Interviewer: The target is a Halobacteriales protein of the polyketide cyclase / dehydrase and lipid transport family: MRTVEVSRFVAAPPAAVGNAVTAESLVAFEGTFSVRDVEEREGEWLVAASARGLDASFRVTETDAGWRVEQAGGAGPFETLTTEVSWRAENEGARVTATSTVSLGLPIAAVTDRIAAWKRRGELERFLDALADAV

The starting binder is a nanobody: QVQLQESGGGLVQAGGSLRLSCAASGRTFINVIMGWFRQAPGTEREFVAAIFWNDGDTYYADSVKGRFTISIDKAKNTVYLQMNSLKPEDTAVYYCAAFARSYGGKSSAYWGQGTQVTVSS

Here is the predicted structure of the unmutated complex.
């Protein structure tokens, strides 16, 4: 299991970042999955998504500093995937940080989980790029 | 359940190129990483390159990045390793590997028998 953290300065106020980060955008902006449905239930959002014949579900909850996303089921490539997204004021904009904990659950975990972390870093960088473009 | 067969190894001069192939037979892969490992005498097997079967994302060991390219042909169930700018330190037995989450949730690794690559100075 590996943890990946990326961050980026976004030239928009924290409030604009907060408006752009939604249960849908948290999944869609990564560029791996297309969101099919978002359902709100009792303080959480369930996001159904698909990519190239894979179905995945994500549980999204608000945190004090932003949002948490967990892979909730389906045939996604990761065995374990938990992401936290947060932001704070920085200069004339915001610093957005995304942190994921991942595992593929495959043999030779020292190697395969490094590969998972590399893939996850790319997904988080795409998320931050898409967020920066949306604000 | 899955059989992997490497080919394309051989003797090549430093600076040369080789292309390794690994044909997979058996079940169709889902949620699979395929990759290449290598082992020189007296060393442990080391990672070289990997590709995610479903979306084609690739990952390389630092020692081969920029020189080696992994690719797939899904129609032929085959993974390739294009090796350019070969160095004597690339000399090893190269193994194809497939990593899958199997039926019933168990993870499995499948290995080929290996193909020798020898780079002469």
């Amino acid at each position: 299991m590996r943890t990946v953290e990326v961050s980026r300065f976004v030239a928009a106020p924290p409030a604009a970042v907060g408006n752009a980060v939604t249960a849908e955008s948290l999944v869609a902006f990564e560029g791996t999955f297309s969101v099919r449905d978002v359902e709100e239930r009792e303080g959480e959002w369930l996001v159904a998504a698909s990519a190239r014949g894979l179905d995945a579900s994500f549980r999204v909850t608000e945190t004090d500093a932003g949002w948490r996303v967990e892979q909730a089921g389906g045939a996604g490539p990761f065995e374990t995937l938990t992401t936290e997204v947060s932001w704070r004021a920085e200069n004339e904009g915001a610093r957005v940080t995304a942190t994921s904990t991942v595992s593929l659950g495959l043999p030779i975990a020292a190697v395969t989980d490094r590969i998972a972390a590399w893939k996850r870093r790319g997904e988080l960088e795409r998320f931050l790029d898409a967020l920066a473009d949306a604000v | 359940q899955v059989q992997l067969q490497e080919s394309g190894g051989g003797l090549v001069q430093a600076g040369g190129s080789l292309r390794l192939s690994c044909a997979a037979s058996g079940r169709t892969f889902i949620n699979v990483i395929m990759g290449w490992f290598r082992q020189a005498p007296g060393t442990e097997r080391e990672f070289v390159a990997a590709i995610f079967w479903n979306d084609g994302d690739t990952y390389y060991a630092d020692s081969v990045k920029g020189r080696f390219t992994i690719s797939i042909d899904k129609a032929k169930n085959t993974v390739y390793l294009q090796m350019n700018s070969l160095k004597p330190e690339d000399t090893a037995v190269y193994y194809c590997a497939a990593f899958a989450r199997s039926y019933g949730g168990k993870s499995s690794a499948y290995w080929g028998q290996g193909t020798q690559v020898t780079v002469s100075s």

Where do they meet?

Designer: In the model, the nanobody covers a largely hydrophobic patch formed by the target's L104 to I108 loop and a helix bearing V111, I115, W118 and K119. Target R52, L54 and P77 extend the site. Numbering is sequential along each chain, with no antibody scheme. Every structure and binding outcome here is computed, not measured.

Interviewer: The first step is F99→V + R101→V, in CDR3. What happens?

Designer: Predicted affinity decreases sharply, so the starting design remains the parent sequence, the one each step builds on. Binder F99 rests against target L106, and R101 hydrogen-bonds to the target backbone at G76 and P77. Valine probably replaces neither, but the variant cannot be placed reliably enough to tell.

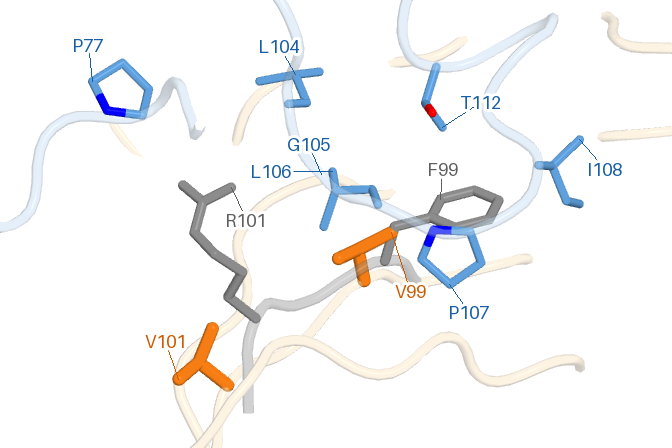
F99→V + R101→V is overlaid on the parent's pose near target P77 and L106, with old side chains gray, new ones orange and target residues blue. Here and below, any dashes link polar atoms that lie close in one sampled model; a bond that most other predictions lack is treated as absent in the text.

Interviewer: What about Y59→I, in CDR2?

Designer: Predicted binding is essentially unchanged, and tyrosine stays. Its ring lies against target I115 and W118, while isoleucine meets W118 and K119. Contacts elsewhere both appear and vanish, which suggests an even trade.

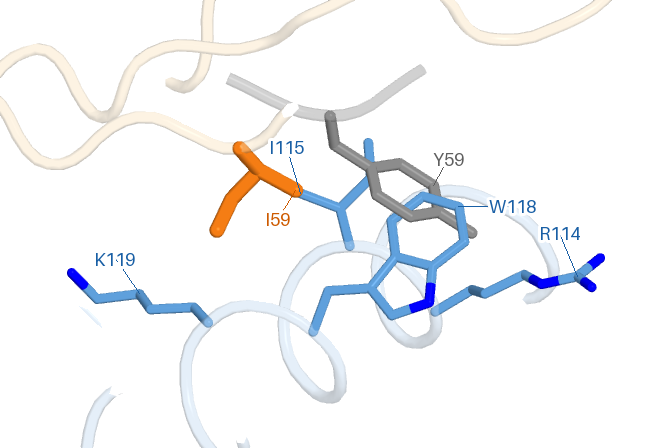
Y59→I is shown beside target I115, W118 and K119.

Interviewer: And N54→F + R101→K?

Designer: That is a predicted gain, and both mutations are kept. In CDR2, N54's hydrogen bond to the backbone of target R52 gives way to a ring nestled among target T32, F33, A51, L54, P77 and K119. Binder K101 exchanges arginine's backbone bonds for a salt bridge with target E79. Either the nonpolar burial or the charge pairing could be responsible.

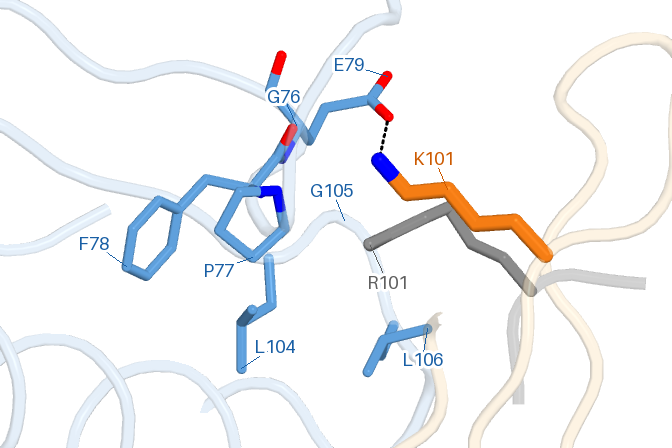
R101→K is shown with target G76, P77 and E79.

Interviewer: How does A100→Y + S107→G, in CDR3, fare?

Designer: The modelled interaction gets stronger, and both join the parent sequence. Binder residue 100 only grazes target L106 before and after. Glycine gives up serine's hydrogen bond to the backbone of target G105, so the direct contacts don't explain the gain. Binder F99 now reaches target I108, perhaps because CDR3 settles differently.

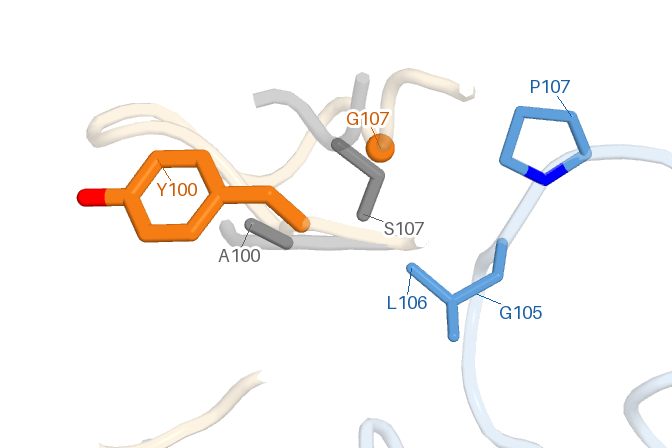
A100→Y + S107→G appears beside target G105, L106 and P107.

Interviewer: Next comes N31→I + V32→I + F54→Y + Y103→P, across all three CDRs.

Designer: It is superior by the score, so all four carry forward. In CDR1, position 31 lets go of target L54, while position 32, previously without a lasting contact, meets target P77 and L106, a natural setting for isoleucine. Binder Y54 keeps much of phenylalanine's packing, position 103 stays off the interface, and K101 loses its salt bridge. No single mutation can take the credit.

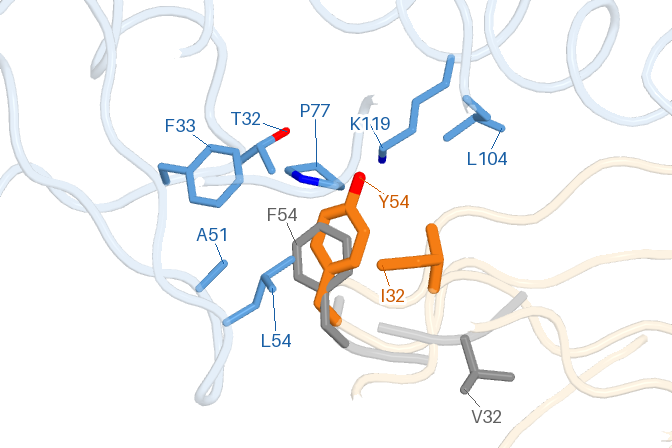
V32→I and F54→Y are shown among target T32, L54, P77 and K119.

Interviewer: What does Y54→K do?

Designer: It is predicted to impair binding and is dropped. Tyrosine touches target T32, L54, P77 and K119, whereas lysine keeps only L54. Binder K101 regains its salt bridge, but that does not compensate. A broad ring probably fills this spot better than a flexible chain bringing positive charge near target K119.

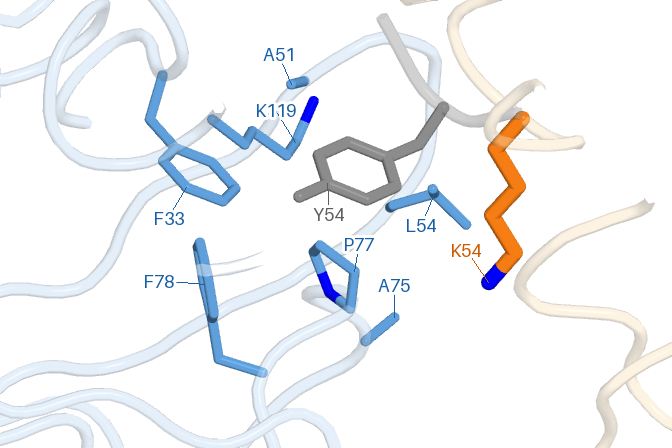
Y54→K is shown with target L54, P77 and K119.

Interviewer: And I32→L + F99→Y?

Designer: That gives a large predicted loss, so neither stays. Leucine holds target P77 but swaps L106 for L54. Tyrosine keeps target L106 and T112 but loses P107, and binder F37 parts from target I108. Both mutations look conservative, yet together they seem to loosen the hold on the target loop.

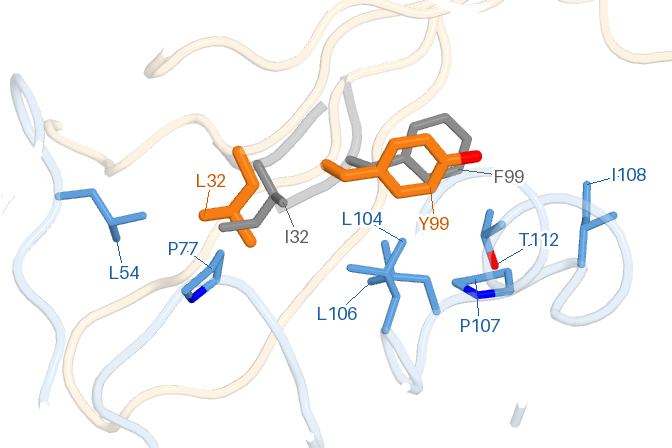
I32→L + F99→Y appears with target L54, P77, L106 and P107.

Interviewer: How about F99→S + G107→S?

Designer: Predicted affinity decreases, and the parent sequence stands. Binder S99 retains target L106 but not P107 or T112, plausibly because it is too small and polar to replace the ring. Binder S107 merely brushes target E79, without recovering its original hydrogen bond.

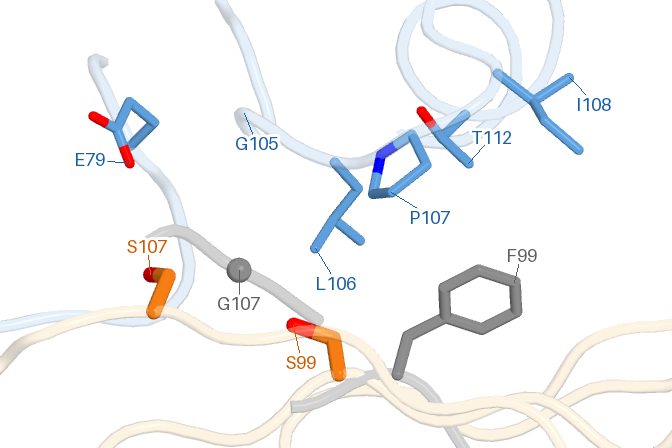
F99→S + G107→S is shown near target E79, L106, P107 and T112.

Interviewer: What comes of F99→Y + S108→T?

Designer: The pair is inferior by the score and is set aside. Binder Y99 shifts to target L104 and L106, leaving P107 and T112, while binder residue 108 hardly meets the target in either form. Both steps with Y99 lose its packing against target P107, hinting that the hydroxyl fits poorly, though neither isolates it.

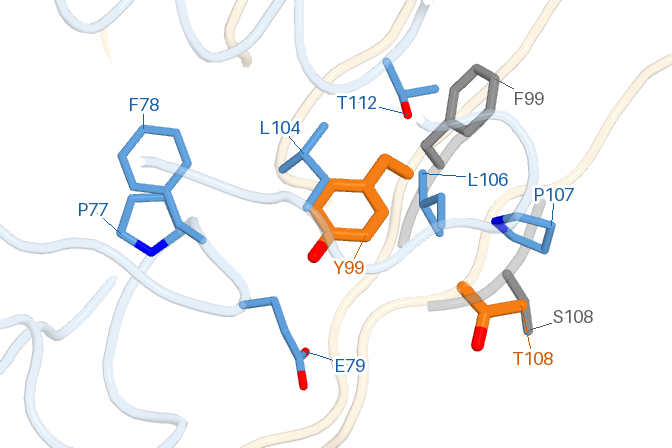
F99→Y + S108→T is drawn with target L104, L106, P107 and T112.

Interviewer: Back in CDR1, what about I33→E?

Designer: The modelled interaction gets weaker, so isoleucine remains. Both side chains only skim target L104, L106 and I115, with glutamate also near T112, so lost contacts don't explain it. The likely cost is placing a charge in greasy surroundings without a partner.

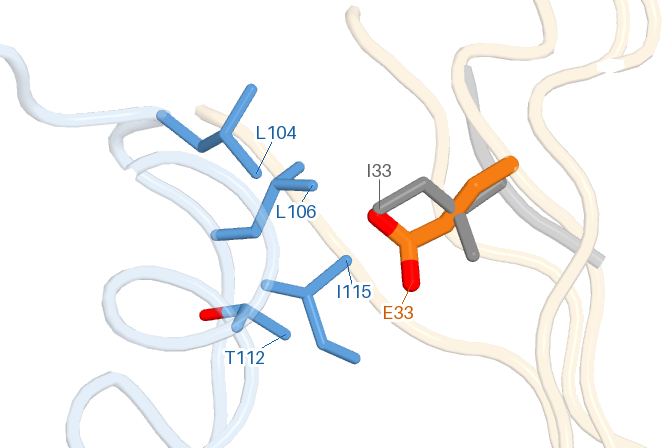
I33→E is shown among target L104, L106, T112 and I115.

Interviewer: And D57→Q + G107→Q?

Designer: It is a predicted loss, and both are discarded. In CDR2, D57 forms salt bridges with target K119 and R126 and leans on W118, while glutamine scarcely reaches them. Binder Q107 gains a hydrogen bond to the backbone of target L104, but binder K101 loses its own bond there, and F99 slips off target P107. Either mutation could be at fault.

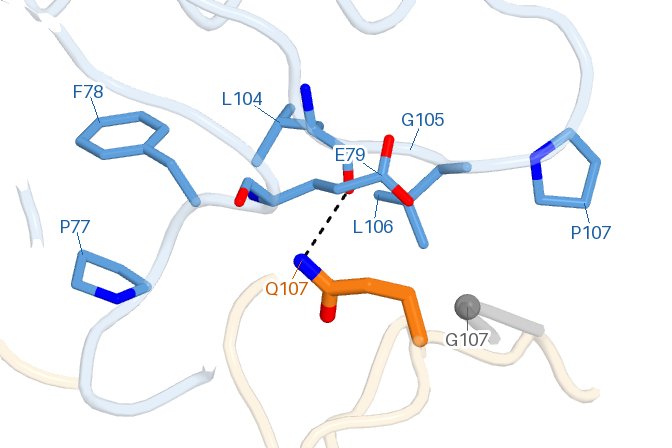
G107→Q appears beside target L104, G105, L106 and P107.

Interviewer: What happens with D57→Y?

Designer: Predicted affinity increases, and Y57 enters the parent sequence. The salt bridges disappear, and the ring lies against target K119 instead. Aspartate also sits near the negative target E123, so relief of repulsion may help. Glutamine removes that charge too, which suggests that packing along the lysine matters as well, although its companion mutation clouds the comparison.

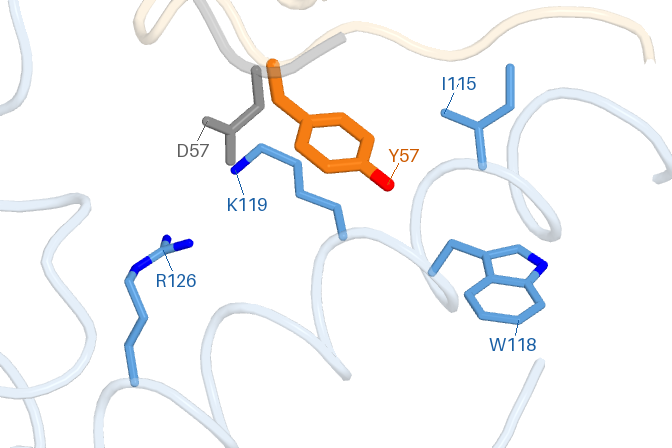
D57→Y is shown with target W118, K119 and R126.

Interviewer: How does F99→H + Y100→E do?

Designer: It is far inferior by the score, and neither is kept. Binder F99 spans target L106, P107, I108 and T112, but the more polar histidine holds only L106. Glutamate loses tyrosine's faint touch on that leucine, and binder K101 loses its bonds to the target backbone at P77 and L104, though it gains one at G76. Added polarity seems ill suited to this loop.

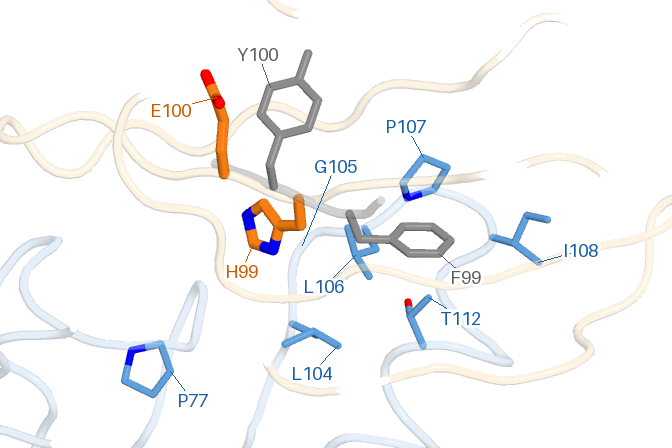
F99→H + Y100→E is drawn near target L106, P107, I108 and T112.

Interviewer: And Y57→W?

Designer: Predicted affinity is about level, so tyrosine stays. Tryptophan keeps target K119 and adds I115 and W118. Wider contact brings no clear benefit, and the contacts don't reveal why.

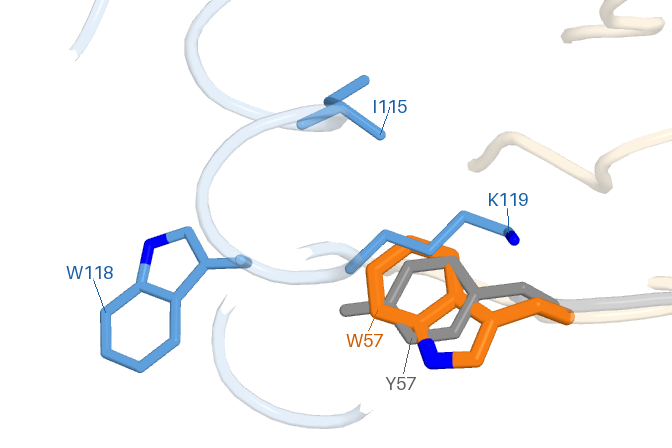
Y57→W appears against target I115, W118 and K119.

Interviewer: What about F99→W + A109→F?

Designer: The modelled interaction gets much weaker, leaving the parent sequence unchanged. Tryptophan keeps target L106 and T112 and hydrogen-bonds to the backbone of P107, while binder F109 takes over the packing on target P107 and I108. Those contacts look reasonable, so crowding by two larger side chains is only a guess.

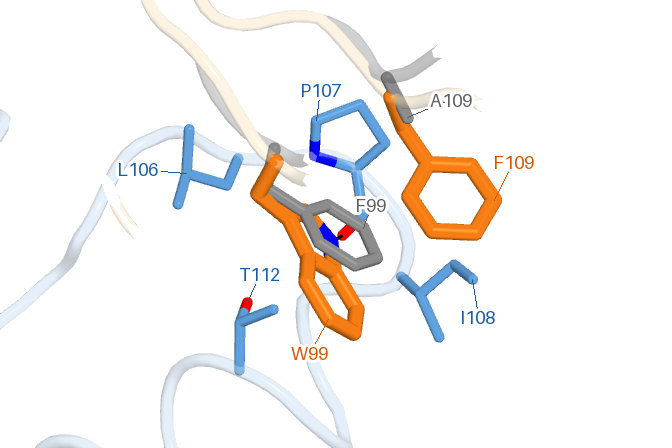
F99→W + A109→F is shown with target L106, P107, I108 and T112.

Interviewer: Which design comes out best overall?

Designer: The one carrying N31→I + V32→I + N54→Y + D57→Y + A100→Y + R101→K + Y103→P + S107→G. It shows a large predicted gain over the start, with a confidently modelled interface. Its sequence is: QVQLQESGGGLVQAGGSLRLSCAASGRTFIIIIMGWFRQAPGTEREFVAAIFWYDGYTYYADSVKGRFTISIDKAKNTVYLQMNSLKPEDTAVYYCAAFYKSPGGKGSAYWGQGTQVTVSS

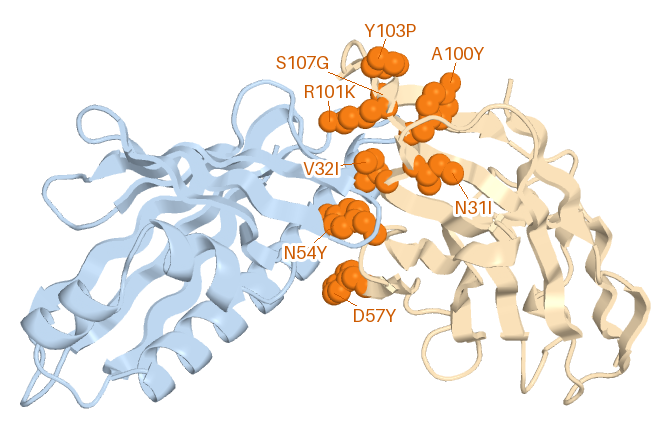
The whole final complex shows the target in pale blue and the binder in pale orange, with mutated side chains as orange spheres.

Interviewer: So what does this target want from a binder?

Designer: The predictions favor nonpolar cover for its loop and helix. On the loop side, that means binder F99 across target L106 to I108, with binder I32 against target P77 and L106, and binder K101 donating hydrogen bonds to the target backbone. Framework F37 and W111 meet target I108, while binder F47, F52 and Y59 line the helix. Of these five, only Y59 is varied, and isoleucine does about as well.

They also favor aromatic rings at binder positions 54 and 57, with tyrosine or tryptophan serving at 57, while binder D55 keeps a salt bridge to target K119. Glycine looks preferable at binder position 107, though it never changes alone.

The predictions argue against lysine at binder position 54, glutamate at 33, and replacing F99. Every step that alters F99 is a predicted loss, whether the substitute is smaller, larger or more polar, although each carries a second mutation that may share the blame.